User: The target is an inclusion body protein from Xanthomonadaceae, or possibly one domain of it: MNHPQNPDPRSLEAIINVEVDVWRVKDSPDLVGNTPTGHYKFILDRDVVHVDAPGVPTRINYRLTKDAIARGFSFTAAFTNDYKFQLRGPYLEGSTPGAAGEDRYDTIWFLHSNTHASLISVSLQVRDSQVPDRTVAYDPQITNTPGD
The starting design is a 66-residue minibinder: LWRPFGPASPEDIVDFARERGLVLIVDVDGEEIEFKGLSREEQLRRLRRLMRKYGDRAEIPFEPEQ

In silico complex, binder last:
Amino acid sequence: MNHPQNPDPRSLEAIINVEVDVWRVKDSPDLVGNTPTGHYKFILDRDVVHVDAPGVPTRINYRLTKDAIARGFSFTAAFTNDYKFQLRGPYLEGSTPGAAGEDRYDTIWFLHSNTHASLISVSLQVRDSQVPDRTVAYDPQITNTPGD
Amino acid sequence: LWRPFGPASPEDIVDFARERGLVLIVDVDGEEIEFKGLSREEQLRRLRRLMRKYGDRAEIPFEPEQ
Repeated sequence: MNHPQNPDPRSLEAIINVEVDVWRVKDSPDLVGNTPTGHYKFILDRDVVHVDAPGVPTRINYRLTKDAIARGFSFTAAFTNDYKFQLRGPYLEGSTPGAAGEDRYDTIWFLHSNTHASLISVSLQVRDSQVPDRTVAYDPQITNTPGD
Repeated sequence: LWRPFGPASPEDIVDFARERGLVLIVDVDGEEIEFKGLSREEQLRRLRRLMRKYGDRAEIPFEPEQ
């Protein structure tokens, strides 16, 4: 039996993937933290995403690395200063199948409409499994060039 | 102004504000309640009460300290 085809080219999205690594400064004494409290170091493969696809939404994925997942980090929430309302979401994914009682999201993603030029931030909230009653955040930025 | 983007727990909301030195504000139908000068535990207690009482009617913008 052949795999069904899905030939809707008008549903194509631009996709941007950002890998997110997270370290505890207490576990790596040579690291300098980059969160407001200084206790964590976030390392992204890009701190600024630029959206330039005219006329189609862009899906922006922030994905924890396998190492960050193994260290016990997961996404919980997002905050934003999106003053031009370019973003839709957040959408949380990647929980381990079959796990009971806990959601362990390793991906948080957004749709960006790219209708008005802006410079915004999203604050990605992350839980440290070793300190489960608190979260920590990092604030990547998103810029965009809308079409004519 | 920063705001929650989608669902967030009381812990997410309070810790976001405290970590950044922002004033947590709960807006219910245009009435703003500021959470100035409170401990983390007291902010959590009050925020949980407001979210339970008002549900989706409570909006949570943040403002810089004056």
Where does it sit?

Reply: It lies against the target's strands around Phe79. The binder's Arg3 and Phe5 form backbone hydrogen bonds with target Thr80 and Ala78, while its Trp2, Pro4, Phe5, Asp12, Ile13, Phe16 and Phe62 gather around Phe79. The binder's first helix also reaches target Ser123, Thr135 and Asp139. All structures and binding changes here come from a prediction model and its scoring of the interface, not from experiments.

User: What does Pro4Phe do in the binder's first strand?

Reply: It brings a large predicted loss. Binder Pro4 rests against target Phe79, and with phenylalanine the model cannot place the binder reliably. Proline's compact ring and restricted backbone may suit this spot better than a bulky aromatic group.

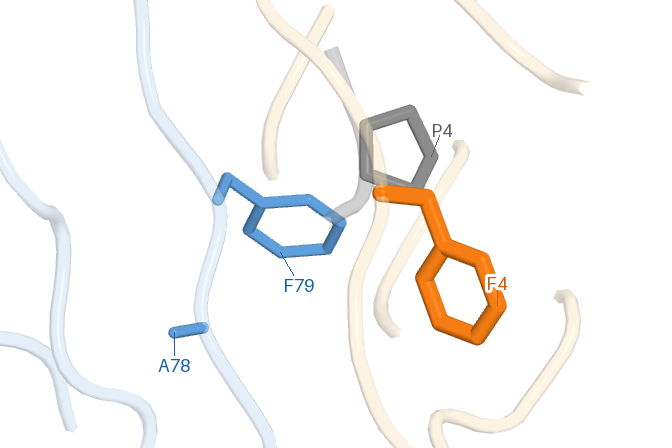
Pro4Phe beside target Ala78 and Phe79, with the old side chain gray, the new one orange and target residues blue. Dashes in these pictures mark polar contacts in a single prediction; the text follows the consensus of the predictions, so the two can differ.

User: And Asp12Ala, in the first helix?

Reply: The modelled interaction gets stronger, making this the current lead. Binder Asp12 hydrogen-bonds to target Thr76 and Thr135 and touches Ala77 and Phe79. Alanine keeps only the Phe79 contact, while binder Arg3 gains a hydrogen bond to the backbone of target Asp82. Holding a charge beside a hydrophobic patch may cost more than the aspartate's bonds repay.

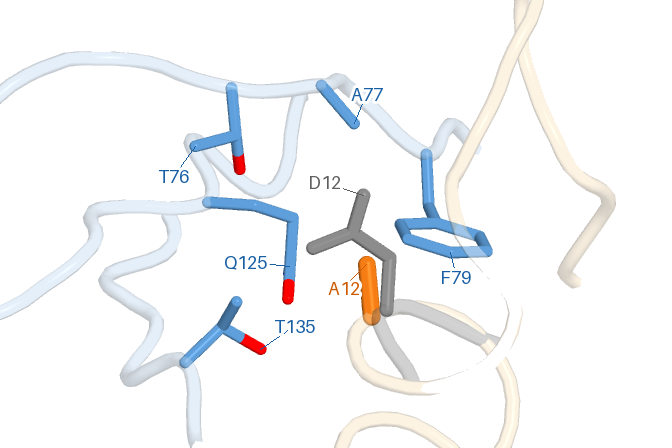
Asp12Ala with target Thr76, Ala77, Phe79, Gln125 and Thr135.

User: How does Phe5Thr fare?

Reply: It is predicted to bind far worse than the current lead. From its loop, binder Phe5 covers a broad target patch including Ala78, Leu87, Pro90 and Phe110. Threonine leaves no dependable binding arrangement, plausibly because it is too short and polar to cover that surface.

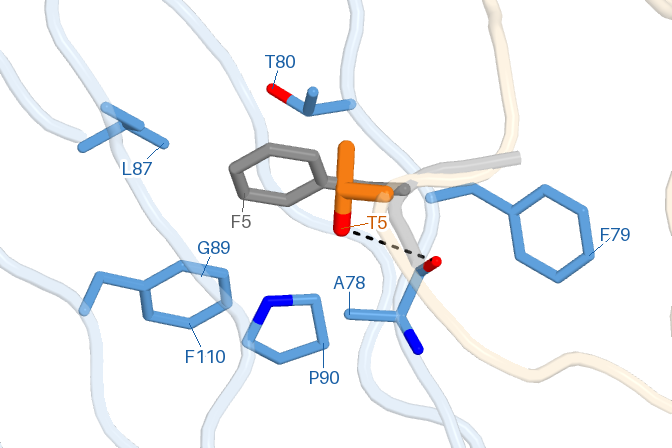
Phe5Thr among target Ala78, Leu87, Pro90 and Phe110.

User: What about Pro7Leu, in the same loop?

Reply: That is inferior by the score. Proline only grazes target Ala77, and leucine only grazes Thr76 and Ala77, while binder Asp15 gains a hydrogen bond and packing with target Thr135. These contacts don't explain the loss, though proline may help shape the loop.

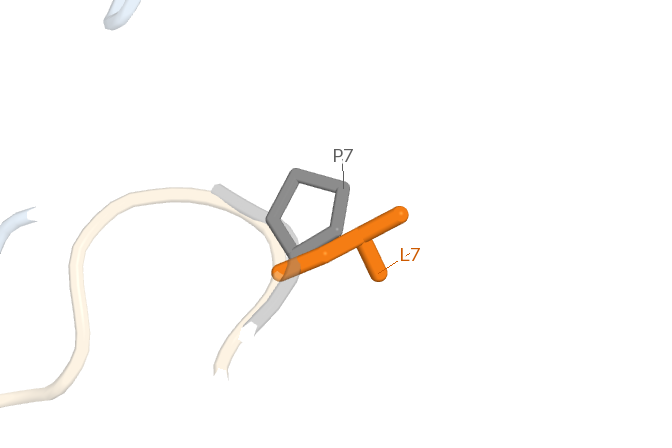
Pro7Leu, with no target residue near enough to draw.

User: What happens with Leu1Met and Phe5Asn together?

Reply: The modelled interaction gets much weaker, and the binder's placement becomes uncertain. Binder Leu1 hardly reaches target Thr80 and Asn81, whereas Phe5 covers the hydrophobic patch. The polar asparagine is the likelier cause, but this trial doesn't separate the edits.

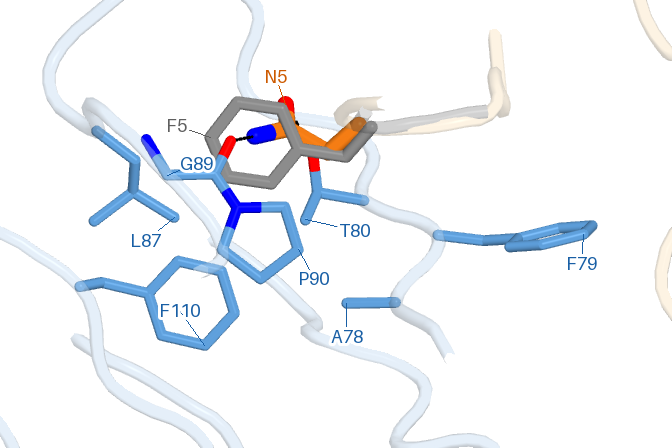
Phe5Asn with target Ala78, Phe79, Leu87 and Phe110.

User: And Ile13Ala, in the first helix?

Reply: It gives a predicted loss. Binder Ile13 leans on target Phe79, which alanine scarcely reaches. Reduced packing could contribute, although that doesn't establish that the position needs a hydrophobic residue.

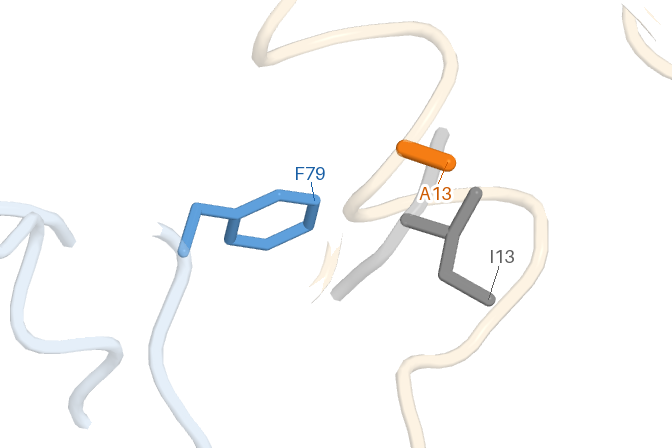
Ile13Ala next to target Phe79.

User: What does Phe16Tyr do, further along that helix?

Reply: The design is far inferior by the score. Binder Phe16 sits against target Phe79 and Ser123, and the tyrosine version has no trustworthy docked structure. Tyrosine adds only a hydroxyl, so the site may lack the room or a suitable hydrogen-bond partner for it.

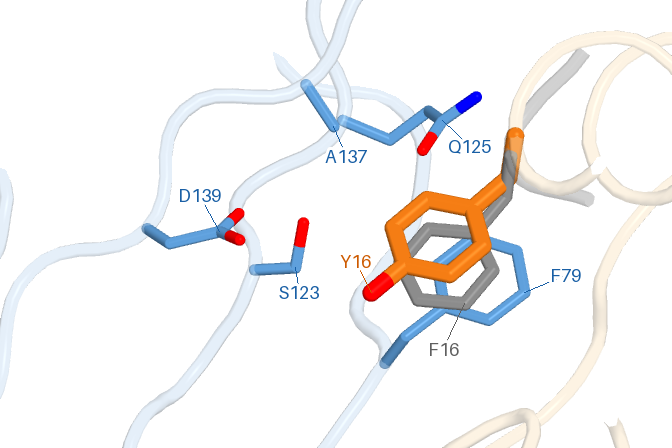
Phe16Tyr with target Phe79, Ser123, Gln125, Ala137 and Asp139.

User: And Phe16Ile?

Reply: This too is predicted to bind far worse, with no reliable placement. Isoleucine is hydrophobic, but it is shorter and branches near the backbone. The fit against target Phe79 and Ser123 seems to depend on phenylalanine's flat shape and reach.

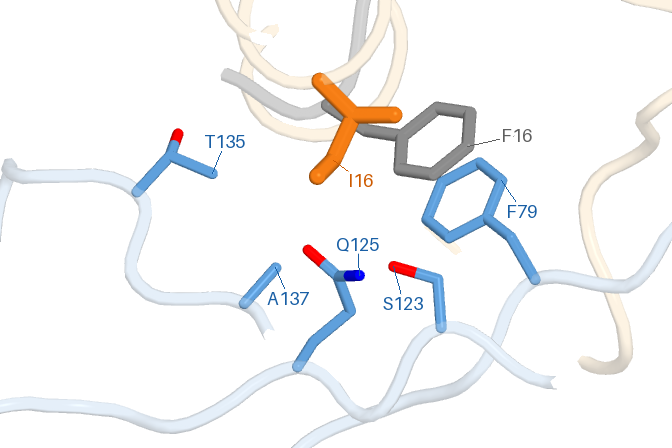
Phe16Ile with target Phe79, Ser123, Gln125, Thr135 and Ala137.

User: How does Ala8Ile turn out, in the loop before the helix?

Reply: The modelled interaction gets weaker. Isoleucine presses on target Ala77 and Phe79, which alanine only brushes, but binder Ala12 and Ile13 both lose their packing against Phe79. The larger side chain may gain its contacts by displacing its neighbours.

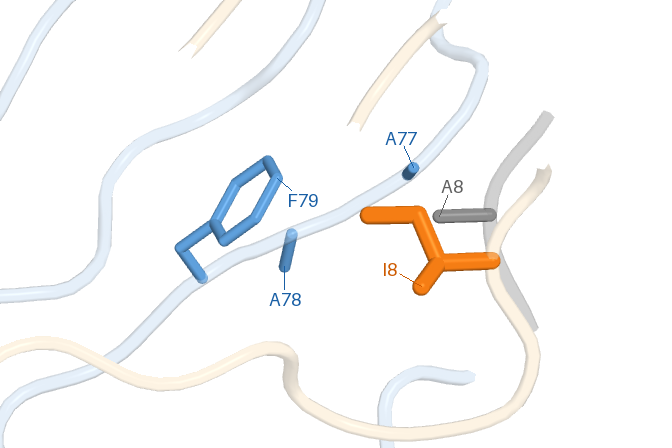
Ala8Ile beside target Ala77, Ala78 and Phe79.

User: What about Pro4His?

Reply: The predicted loss is large. Without proline against target Phe79, the model again finds no convincing complex. Histidine and phenylalanine differ in polarity yet fare alike, which suggests that size or backbone shape matters here.

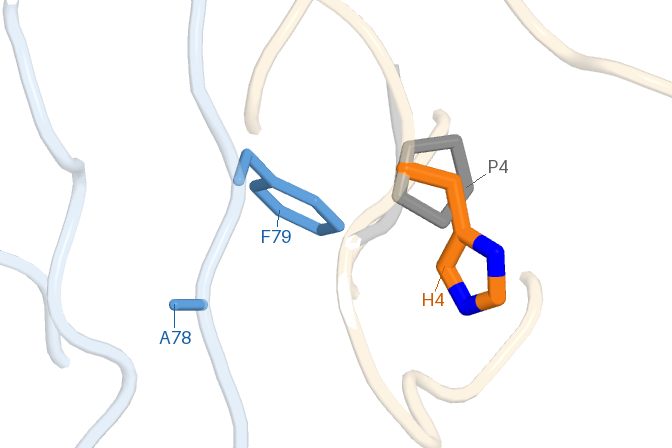
Pro4His beside target Ala78 and Phe79.

User: What comes of Arg40Tyr, in the second helix?

Reply: Predicted binding is essentially unchanged, so the current lead keeps Arg40. That arginine hydrogen-bonds to the backbone of target Asp133 but lies against the similarly charged Arg134. Tyrosine keeps the Arg134 contact without the hydrogen bond, and binder Asp15 gains a salt bridge to Arg134. The gains and losses may cancel.

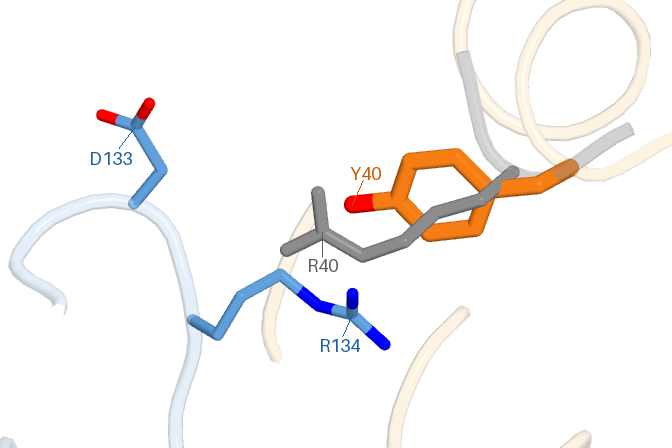
Arg40Tyr with target Asp133 and Arg134.

User: And Phe5Leu?

Reply: It is predicted to bind better, and joins Asp12Ala in the current lead. Leucine keeps the backbone bond to target Ala78 and the packing with Ala78, Phe79, Thr80, Leu87 and Phe110, giving up Arg88, Gly89 and Pro90. Elsewhere, the backbone of binder Ala12 bonds to target Gln125, and binder Phe16 and Arg20 reach target Ala137 and Pro36, respectively. Binder Trp2 loses its packing with target Asn81, as do Ala12 and Ile13 with Phe79. A smaller side chain that stays hydrophobic, unlike threonine or asparagine, may let the binder settle more comfortably.

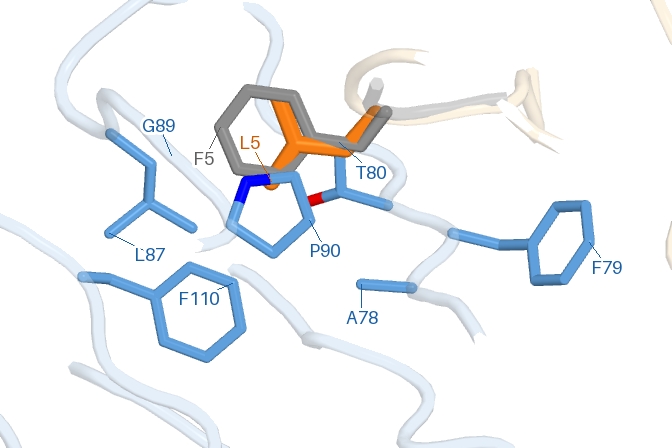
Phe5Leu among target Ala78, Thr80, Leu87, Pro90 and Phe110.

User: What do Leu1Gln and Asp15Asn do together?

Reply: The pair is superior by the score, and both are carried forward. Binder Gln1, like leucine, only skims target Thr80 and Asn81. In the helix, Asn15 hydrogen-bonds to and rests on target Thr135, which Asp15 hardly meets, while binder Leu5 loses its contact with target Phe79. The new bond is a plausible contributor, but neither edit is tested alone.

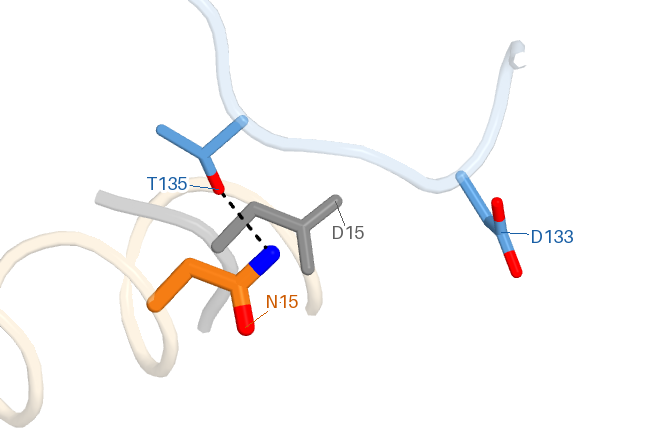
Asp15Asn with target Asp133 and Thr135.

User: How about Arg3Lys, in the first strand?

Reply: It is predicted to bind worse. Lysine keeps the backbone pairing and packing with target Thr80, but loses arginine's contact with Phe85 and its hydrogen bond to the Asp82 backbone. Positive charge alone seems insufficient, as arginine's flat guanidinium group can both lie against a ring and donate hydrogen bonds.

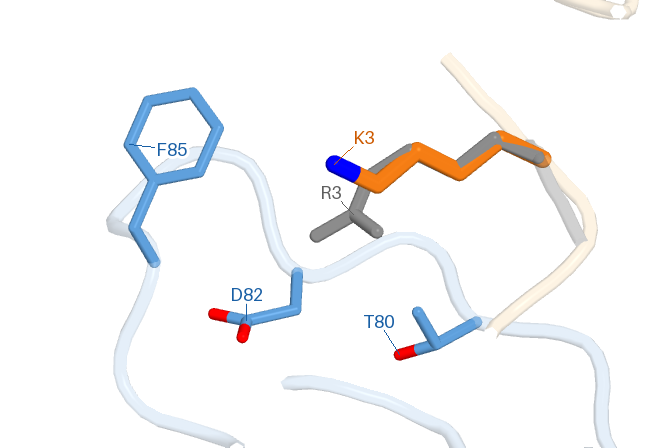
Arg3Lys with target Thr80, Asp82 and Phe85.

User: And Pro61Thr, in the fourth strand?

Reply: This is a predicted gain and enters the current lead. Neither residue makes a consistent target contact, and binder Phe16 loses its packing with target Ser123, so the contacts don't explain it. An indirect effect is possible, since the neighbouring binder Phe62 touches target Phe79.

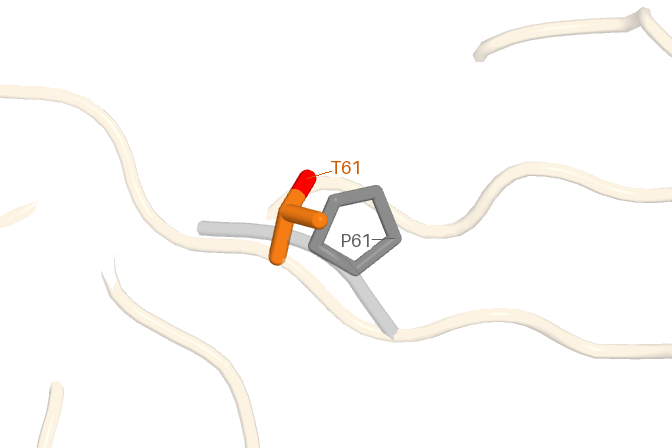
Pro61Thr, with no target residue within drawing distance.

User: What does Ile13Asn do?

Reply: The modelled interaction gets stronger, and the edit is kept. Binder Ile13, whose packing varies between leads, is against target Phe79 going into this trial, whereas asparagine only brushes it. The binder gains hydrogen bonds from the Ala12 backbone to target Gln125 and from Asn15 to the target Asp133 backbone. Binder Phe16 regains target Ser123, while Leu5 loses an intermittent contact with target Gly89.

Alanine also gives up Phe79 yet scores worse, so shedding that contact cannot be the whole explanation. Asparagine may favor a different seating of the helix, though the two edits are made on different leads.

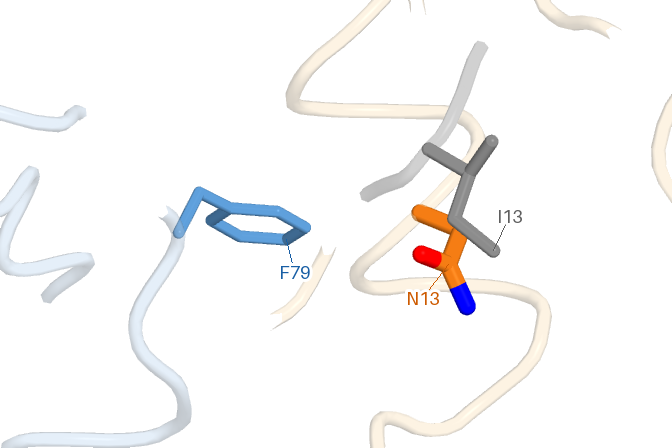
Ile13Asn next to target Phe79.

User: How does Arg3Asn fare?

Reply: It is far inferior by the score. Asparagine retains the backbone bond to target Thr80, but loses the packing with Thr80 and Phe85 and the bond to Asp82. The binder's helix also loses bonds to target Gln125 and Asp133 and packing with Val136, and new contacts with target Pro90, Phe79 and Thr135 don't compensate. Asparagine is probably too short to preserve even what lysine does.

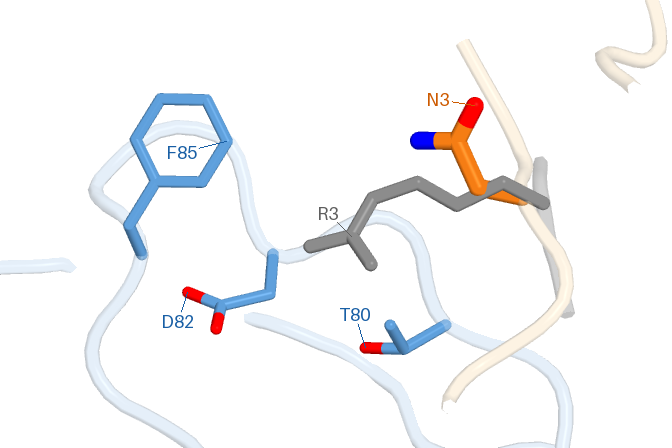
Arg3Asn with target Thr80, Asp82 and Phe85.

User: What about Leu5Ile with Phe16Lys?

Reply: Together they bring a large predicted loss, leaving no credible model of the complex. Isoleucine changes the branching where binder Leu5 meets target Leu87 and Phe110, and lysine puts a charge where binder Phe16 meets target Phe79. The other edits at position 16 make lysine a suspect, but isoleucine's share is unknown.

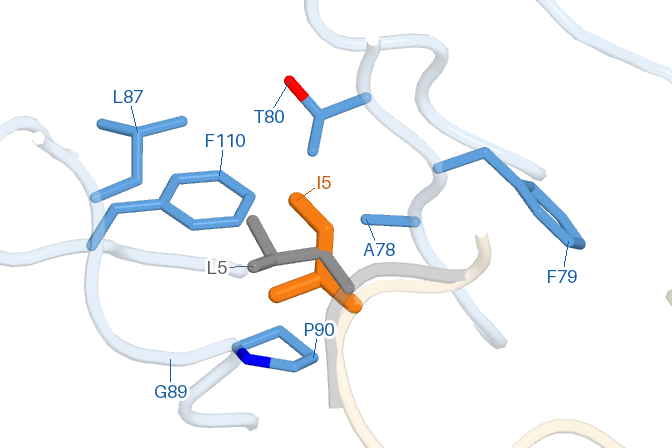
Leu5Ile among target Ala78, Thr80, Leu87 and Phe110.

User: Which design is best overall?

Reply: It is the one carrying Leu1Gln, Phe5Leu, Asp12Ala, Ile13Asn, Asp15Asn and Pro61Thr, which is predicted to bind far better than the start and has a confidently modelled interface: QWRPLGPASPEANVNFARERGLVLIVDVDGEEIEFKGLSREEQLRRLRRLMRKYGDRAEITFEPEQ

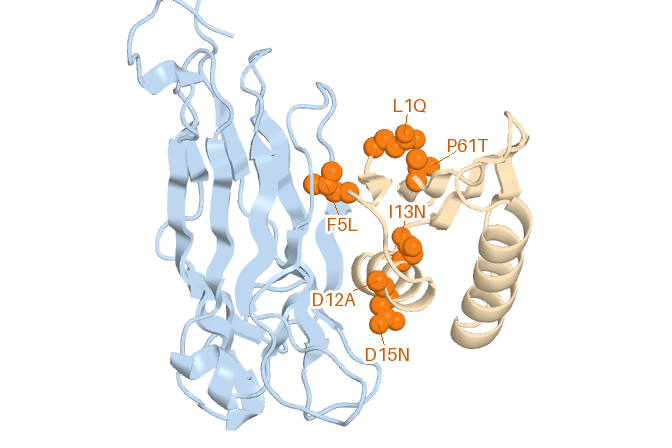
The final complex, with the target pale blue, the binder pale orange and side chains that differ from the start as orange spheres.

User: What does this target want from a binder?

Reply: The predictions favor backbone pairing from binder positions 3 and 5 to target Thr80 and Ala78, supported by closely fitted side chains. They prefer arginine at 3 to reach target Asp82 and Phe85, proline at 4 and phenylalanine at 16 against target Phe79, and leucine at 5 on target Leu87 and Phe110. Binder Trp2 and Phe62 also cover Phe79, Glu19 meets target Pro36, Val136 and Ala137, and Arg20 forms a salt bridge with target Asp139, though no trial tests these residues.

Along the binder's helix, the predictions favor small, uncharged alanine at 12 and asparagine at 13. Asparagine at 15 bonds to target Asp133 and Thr135, but its support comes from a paired edit. They disfavor bulky replacements at 4 and 8, leucine at 7, short polar residues at 5, lysine or asparagine at 3, and even conservative substitutes for Phe16.